Nanobody replacements against a CoA-binding domain-containing protein

The surface covered by the nanobody was made of loops and helical segments, with a largely nonpolar patch of valine, proline and leucine beside a charged stretch of lysine and glutamate. The target was a CoA-binding domain-containing protein from unclassified Elusimicrobiota, possibly just one domain of it. Binding was never measured, and all structures and outcomes here were computed predictions.

Target sequence: MEDIIKEFLNQKNIAIAGSFKSKEKVAYEILLKLKNKGYNVFPVNPNLKDVEGLKCYSTVKDIPLKIDAIDIVTPPVVTEKIVEDCKNKGVKYVWMQPGAESEKAIKFCNDNNIKVIHNSCLLVQNI

Starting nanobody: EVQLVESGGGLVRAGGSLRLSCAASLRTSNSYIFYMGWFRQDPGKEREFVAAIGWFTNYTSYPDSVKGRFTISKDNARNAVYLQMNNLKPEDTAVYYCAVNRSVFGDLKNFDYWGQGTQVTVSS

In silico complex, binder last:
């Protein structure tokens, strides 16, 4: 798990799927942490046009460049749909935050050679 | 799967201060706390939100009724949260409950696990 976490955090372009409605949201804090550390961050939420001066995309597939890594901060049933989009987009690394995991989504990632991180929180990482 | 132990309640005169403490214990090492907070309840009423703090952030939230008088703080190493209550008023009299939210999607109104509560009584 630690090696996959390091590989994920070595990616420059990182998508983040979740709620960005207010600063109390974990996805919002992850967005700020990564943005402030110099990552190119791509927020994904179908109900929002922008956040923190960044364009917000309805799906990961709508991002107009290659995305190898996504951090997922959504309910498990939504996570299941997002990982299907990740396969079609060619995403290599999926990080499901604690509470966003689905056994079905993890199996889907494994079956499609997508490296998956779960049971670990991005906010505790020293980056 | 989470045990919450509150302490620090008691009787205090109006204008006084109390400090509440709450320690959480988790059964598994793969569990995370995303928010800890305090709620209070008068007999026969619904629980009222008092304060919350983000476990991995320093985000705090308070209702107007306590803003400026109450301060929430945390000790991540001890899995503990504290509520410093200053300039207490008789209307602050209630049972105070510690709460945790282990879901990354939790809002400040819906917490998963609750302590048994500690009585705070503010006399005139």
């Amino acid at each position: 798990m630690e090696d996959i976490i390091k590989e994920f955090l070595n990616q420059k372009n990182i998508a983040i799927a979740g709620s960005f409605k207010s600063k109390e949201k974990v996805a919002y804090e992850i967005l700020l942490k990564l943005k402030n550390k110099g990552y190119n961050v791509f927020p994904v939420n179908p109900n929002l046009k922008d956040v923190e001066g960044l364009k917000c995309y309805s799906t990961v597939k709508d991002i107009p460049l290659k995305i190898d890594a996504i951090d997922i901060v959504t309910p498990p049933v939504v996570t299941e749909k997002i990982v299907e989009d990740c396969k079609n987009k060619g995403v290599k690394y999926v990080w499901m935050q604690p509470g966003a995991e689905s056994e079905k989504a993890i199996k889907f990632c494994n079956d499609n050679n997508i490296k998956v991180i779960h049971n670990s929180c991005l906010l505790v990482q020293n980056i | 799967e989470v045990q919450l132990v509150e302490s620090g309640g008691g009787l205090v005169r109006a204008g006084g201060s109390l400090r509440l403490s709450c320690a959480a214990s988790l059964r598994t090492s793969n569990s995370y706390i995303f928010y800890m907070g305090w709620f209070r309840q008068d007999p026969g009423k619904e629980r009222e939100f008092v304060a919350a703090i983000g476990w991995f952030t320093n985000y705090t939230s308070y209702p107007d009724s306590v803003k400026g008088r109450f301060t929430i703080s945390k000790d991540n190493a001890r899995n503990a949260v504290y509520l410093q209550m200053n300039n207490l008023k008789p209307e602050d009299t209630a049972v105070y409950y510690c709460a945790v939210n282990r879901s990354v999607f939790g809002d400040l109104k819906n917490f998963d696990y609750w302590g048994q509560g500690t009585q705070v009584t503010v006399s005139s």

In the starting model, the binder's CDR1 placed Y32 against target P98, S120 and C121, and F34 against target V26 and P98, while Y35 hydrogen-bonded to the backbone of target E24. From CDR2, F56 covered target L123 and V124, T57 met target E29, and Y59 met target E24. From CDR3, V104 and F105 gathered around target V73 and G99, and L108 touched target E24. Residues were numbered sequentially along each chain, not by an antibody scheme, and every replacement was in the binder.

1. Y32F was predicted to be beneficial relative to the start. Without its hydroxyl, the CDR1 ring kept its contacts with target P98, S120 and C121 and added N119, suggesting that a nonpolar ring settled more easily there. This variant became the running best.

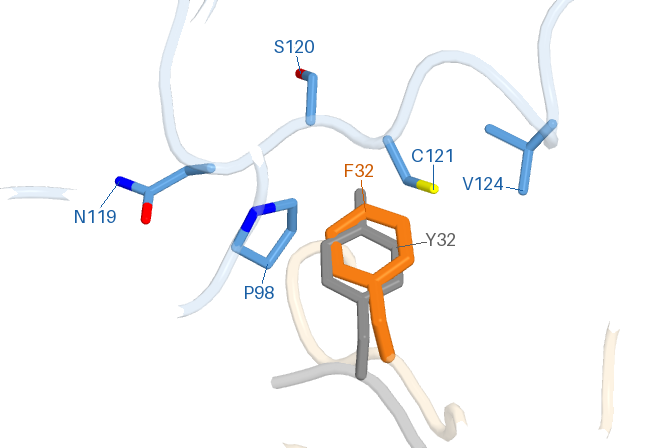
Y32F, with the old side chain in gray, the new one in orange, and target P98, N119, S120 and C121 in blue. Dashes in these pictures mark polar contacts in a single prediction; the text follows the consensus of the predictions, so the two can differ.

2. N30D+F56L was predicted to be strongly deleterious. Binder N30 had only grazed target N119, whereas F56 had covered target L123 and V124. The variant could not be placed reliably. Losing a broad ring over those aliphatic side chains was a plausible cost, but could not be separated from the added charge.

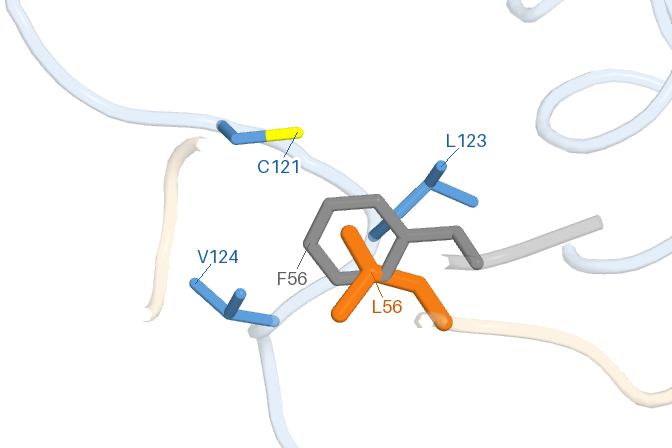
F56L beside target C121, L123 and V124.

3. For F56Y+F105N, the prediction was strongly deleterious. Binder F105 had lain against target V73, T74, P75 and G99, and F56 against target L123 and V124. No dependable binding arrangement emerged. Both replacements brought polar groups to mostly nonpolar surfaces, and either could have been responsible.

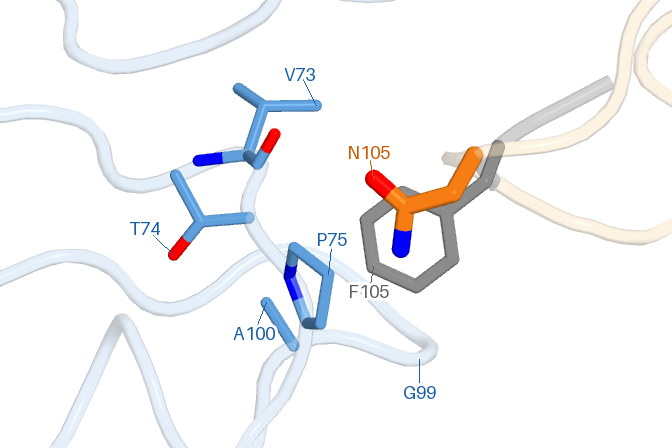
F105N beside target V73, T74, P75 and G99.

4. N30S+T57S was predicted to be deleterious. The serines shortened binder side chains that had brushed target N119 and rested on target E29, respectively. Lost packing may have mattered, but the new complex was too uncertain to show it.

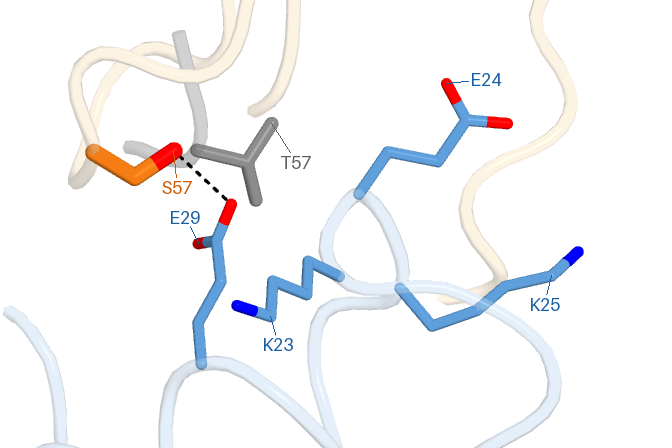
T57S near target K23, E24, K25 and E29.

5. The predicted effect of R102Q was deleterious. This CDR3 arginine had made no consistent target contact, yet glutamine left the nanobody's placement unresolved. The contacts did not explain the result.

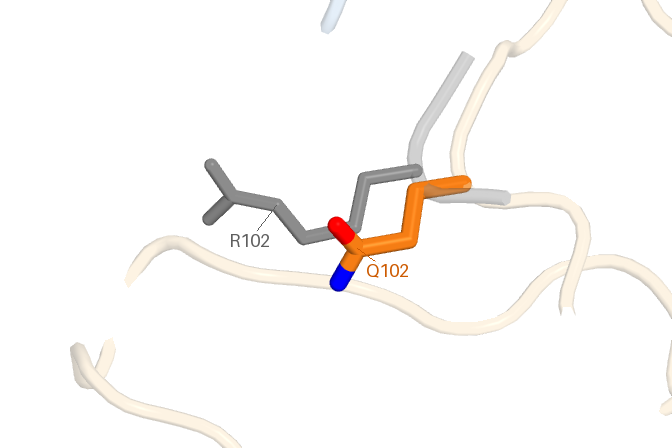
R102Q, with no target residue near enough to be drawn.

6. F105Y was predicted to be strongly deleterious. With one hydroxyl added to the ring that had covered target V73, T74, P75 and G99, the model no longer settled on a complex. The site may have lacked room or a hydrogen-bond partner for that group.

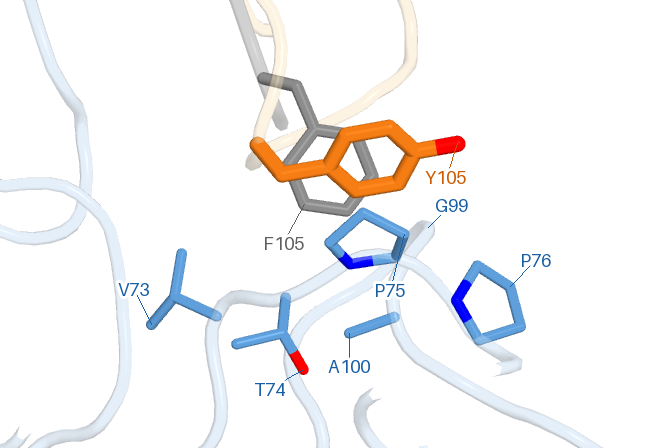
F105Y beside target V73, T74, P75 and G99.

7. V104M came out as deleterious in the prediction. In the running best, this CDR3 valine sat against target V26, V73 and P98. Methionine gave no trustworthy geometry, perhaps because its longer chain did not fit among them.

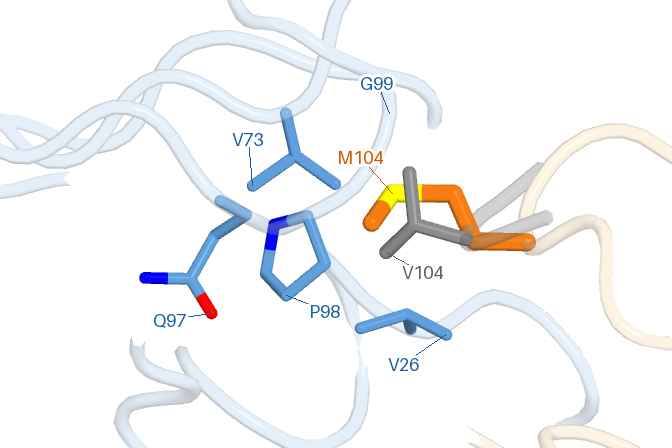
V104M among target V26, V73, Q97 and P98.

8. N30L+F105L was predicted to be neutral. Binder L30 grazed target N119 as asparagine had, while L105 kept target T74 and P75 but lost V73 and G99. Elsewhere, binder V104 gained a backbone-to-backbone hydrogen bond with target P98, and binder Y35 lost its bond to target E24. Gains and losses may have balanced, and the running best remained Y32F alone.

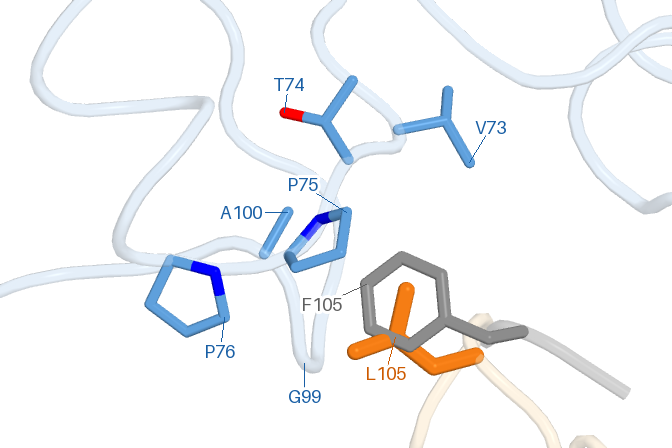
F105L beside target V73, T74, P75 and G99.

9. S103N+L108K was predicted to be strongly beneficial. In CDR3, S103 had lacked a steady contact, and N103 lightly touched target P98 and G99. Position 108 had no persistent target contact in either the running best or the variant. The backbone bond from binder V104 to target P98 appeared, and that from binder Y35 to target E24 disappeared. The same exchange had accompanied neutral variant 8, so it seemed insufficient to explain the gain. Neither replacement could be credited alone, and both joined Y32F in the running best.

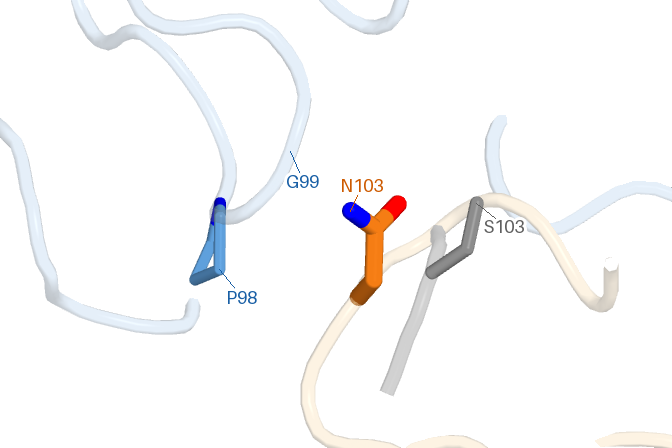
S103N next to target P98 and G99.

10. For Y35W, the computed effect was strongly deleterious. Tyrosine and tryptophan both made only glancing contact with target E24 and V26, so the contacts offered no explanation. The larger ring might have disturbed the binder's own loops.

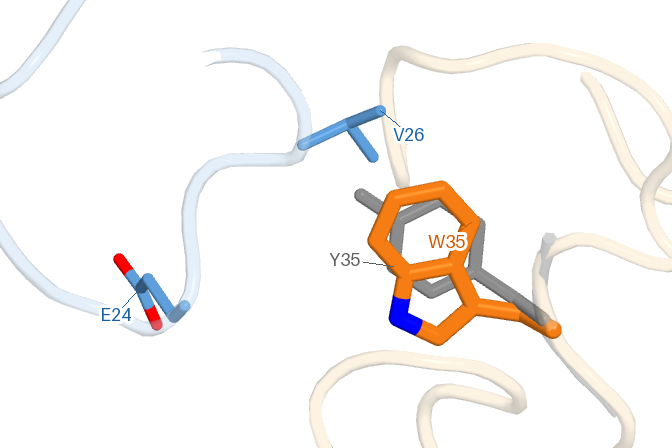
Y35W near target E24 and V26.

11. N103V was predicted to be strongly deleterious. Asparagine had only skimmed target P98 and G99, but with valine the docking became uncertain. Because valine branches close to the backbone, it may have disfavored the CDR3 shape that presented neighboring V104.

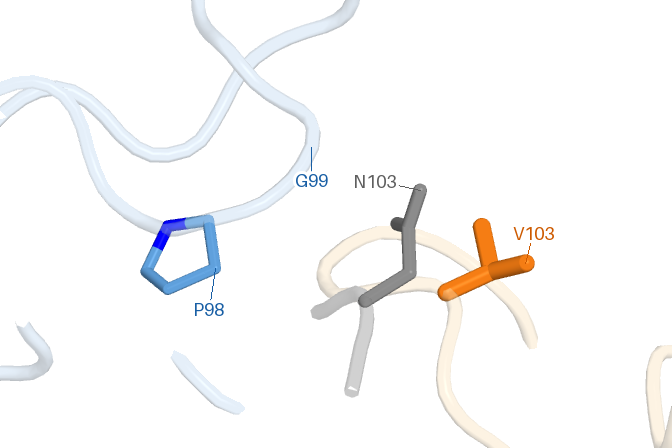
N103V next to target P98 and G99.

12. V104M, tried on the updated running best, was predicted to be strongly deleterious. Valine now combined packing against target V26, V73 and P98 with the backbone bond to P98. Methionine again yielded no reliable complex, consistent with limited space.

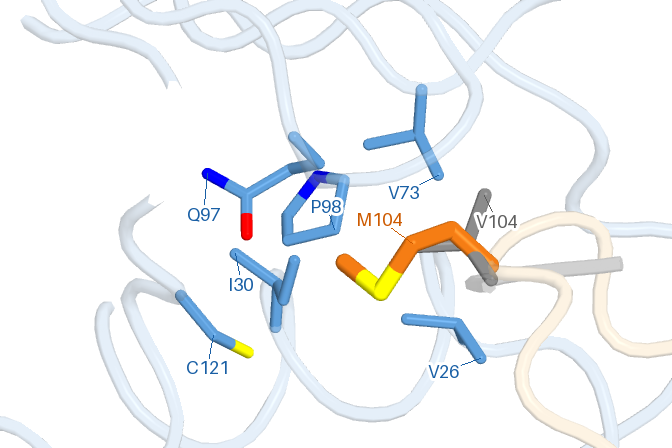
V104M among target V26, I30, V73 and P98.

13. The model predicted T57K to be strongly deleterious. Binder T57 had rested against target E24, and the lysine variant had no well-defined position on the target. Nearby glutamates might have welcomed a positive charge, but target K23 and K25 were also close, making repulsion or crowding possible.

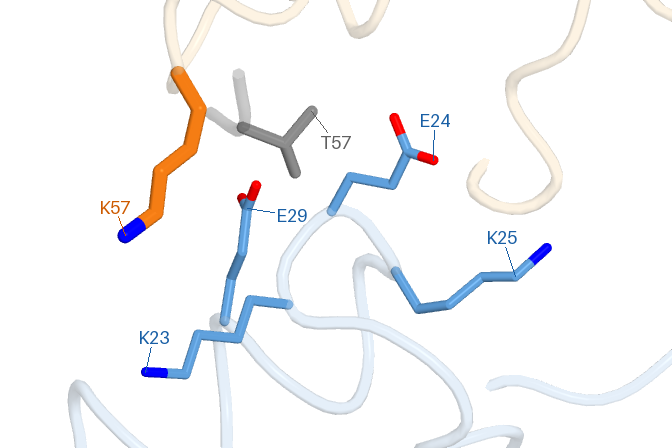
T57K near target K23, E24, K25 and E29.

14. Y59F+V104I was predicted to be strongly deleterious. Binder F59 still met target E24, and I104 kept valine's contacts and backbone bond while adding target G99. However, binder F105 lost target G99, and binder F32 lost target S120. The extra carbon at 104 may have displaced its neighbor, although the missing hydroxyl at 59 could also have contributed.

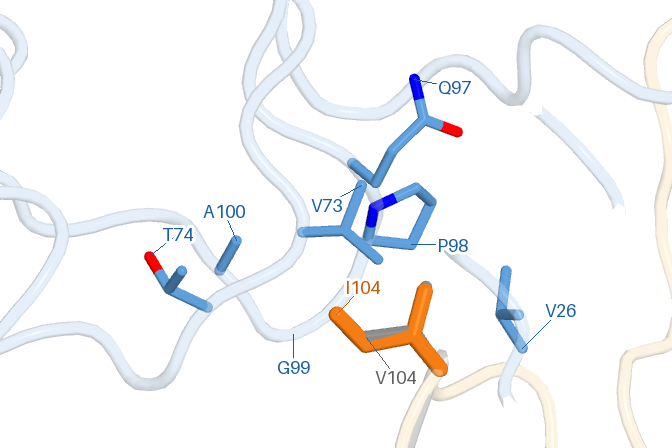
V104I among target V26, V73, P98 and G99.

15. A strongly deleterious effect was predicted for N30L+V104F. Binder N30 had been marginal at target N119, while V104 had nestled among target V26, V73 and P98. The variant's contacts could not be assigned. Since N30L had appeared in a neutral pair, the bulky ring was the likelier cause, though this variant did not isolate it.

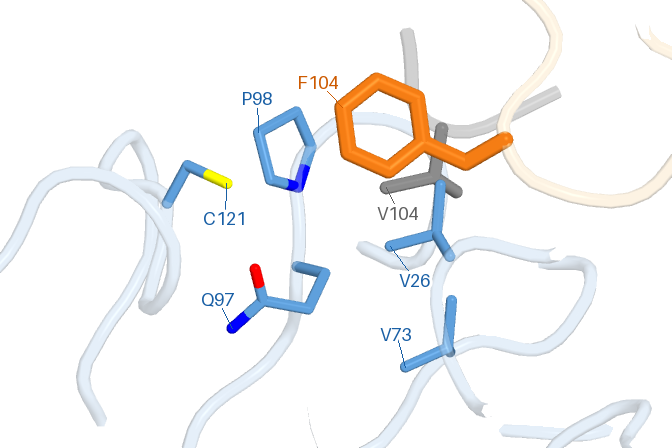
V104F among target V26, V73, Q97 and P98.

16. F34L was predicted to be beneficial. The smaller CDR1 side chain kept target P98 and C121 and gave up V26, while binder F32 lost target S120. In CDR2, N58 gained packing and a backbone-to-backbone hydrogen bond with target K23, plus a hydrogen bond to the backbone of target E24. Less bulk at 34 may have let CDR2 settle closer to that loop. F34L was carried into the running best.

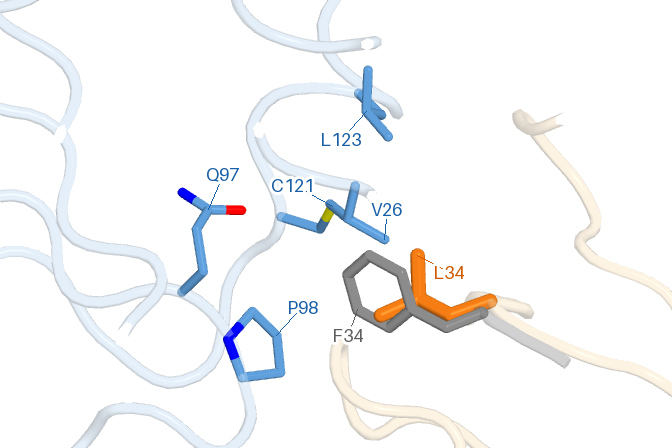
F34L beside target V26, P98 and C121.

17. V104F alone was predicted to be strongly deleterious. Valine had contacted target V26, V73, Q97 and P98 and held the backbone bond to P98, whereas phenylalanine left no credible placement. This supported the inference that the site was too tight for a ring.

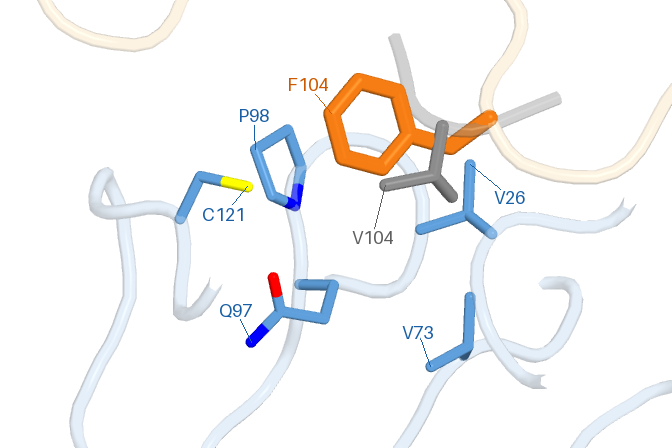
V104F among target V26, V73, Q97, P98 and C121.

The overall best was variant 16, carrying Y32F+F34L+S103N+L108K. Together these replacements were predicted to be strongly beneficial relative to the start, and the interface was modelled with confidence.

Final nanobody: EVQLVESGGGLVRAGGSLRLSCAASLRTSNSFILYMGWFRQDPGKEREFVAAIGWFTNYTSYPDSVKGRFTISKDNARNAVYLQMNNLKPEDTAVYYCAVNRNVFGDKKNFDYWGQGTQVTVSS

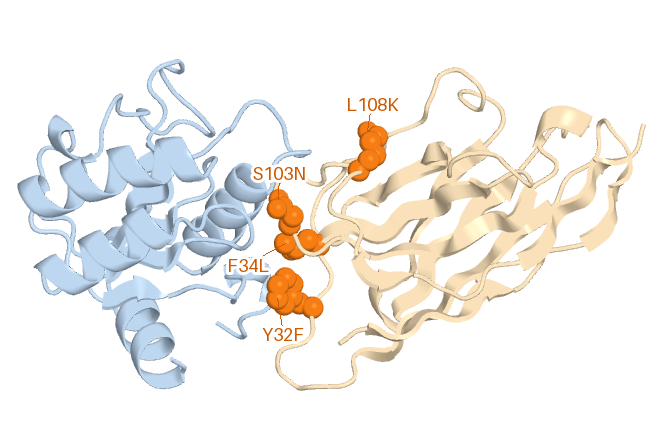
The final complex, with the target in pale blue, the binder in pale orange, and the side chains changed by Y32F+F34L+S103N+L108K as orange spheres.

Overall, the predictions favored closely sized nonpolar side chains around target P98. In CDR3, that meant valine at binder position 104, with its backbone bonded to target P98, and phenylalanine at 105 over target V73 to P75, where leucine was tolerated in one pair. In CDR1, they favored F32 and L34 against target P98 and C121. In CDR2, the best design kept aromatic F56 on target L123 and V124, and met the charged K23 and E24 loop of the target with uncharged, polar T57, N58 and Y59. Binder N103 and K108 were favored as a pair despite little direct contact.

The predictions argued against anything larger than valine at 104, polar groups at 105, lysine at 57, tryptophan at 35 and valine at 103. They also favored keeping binder R102, a reminder that a residue without steady target contacts was not necessarily free to change.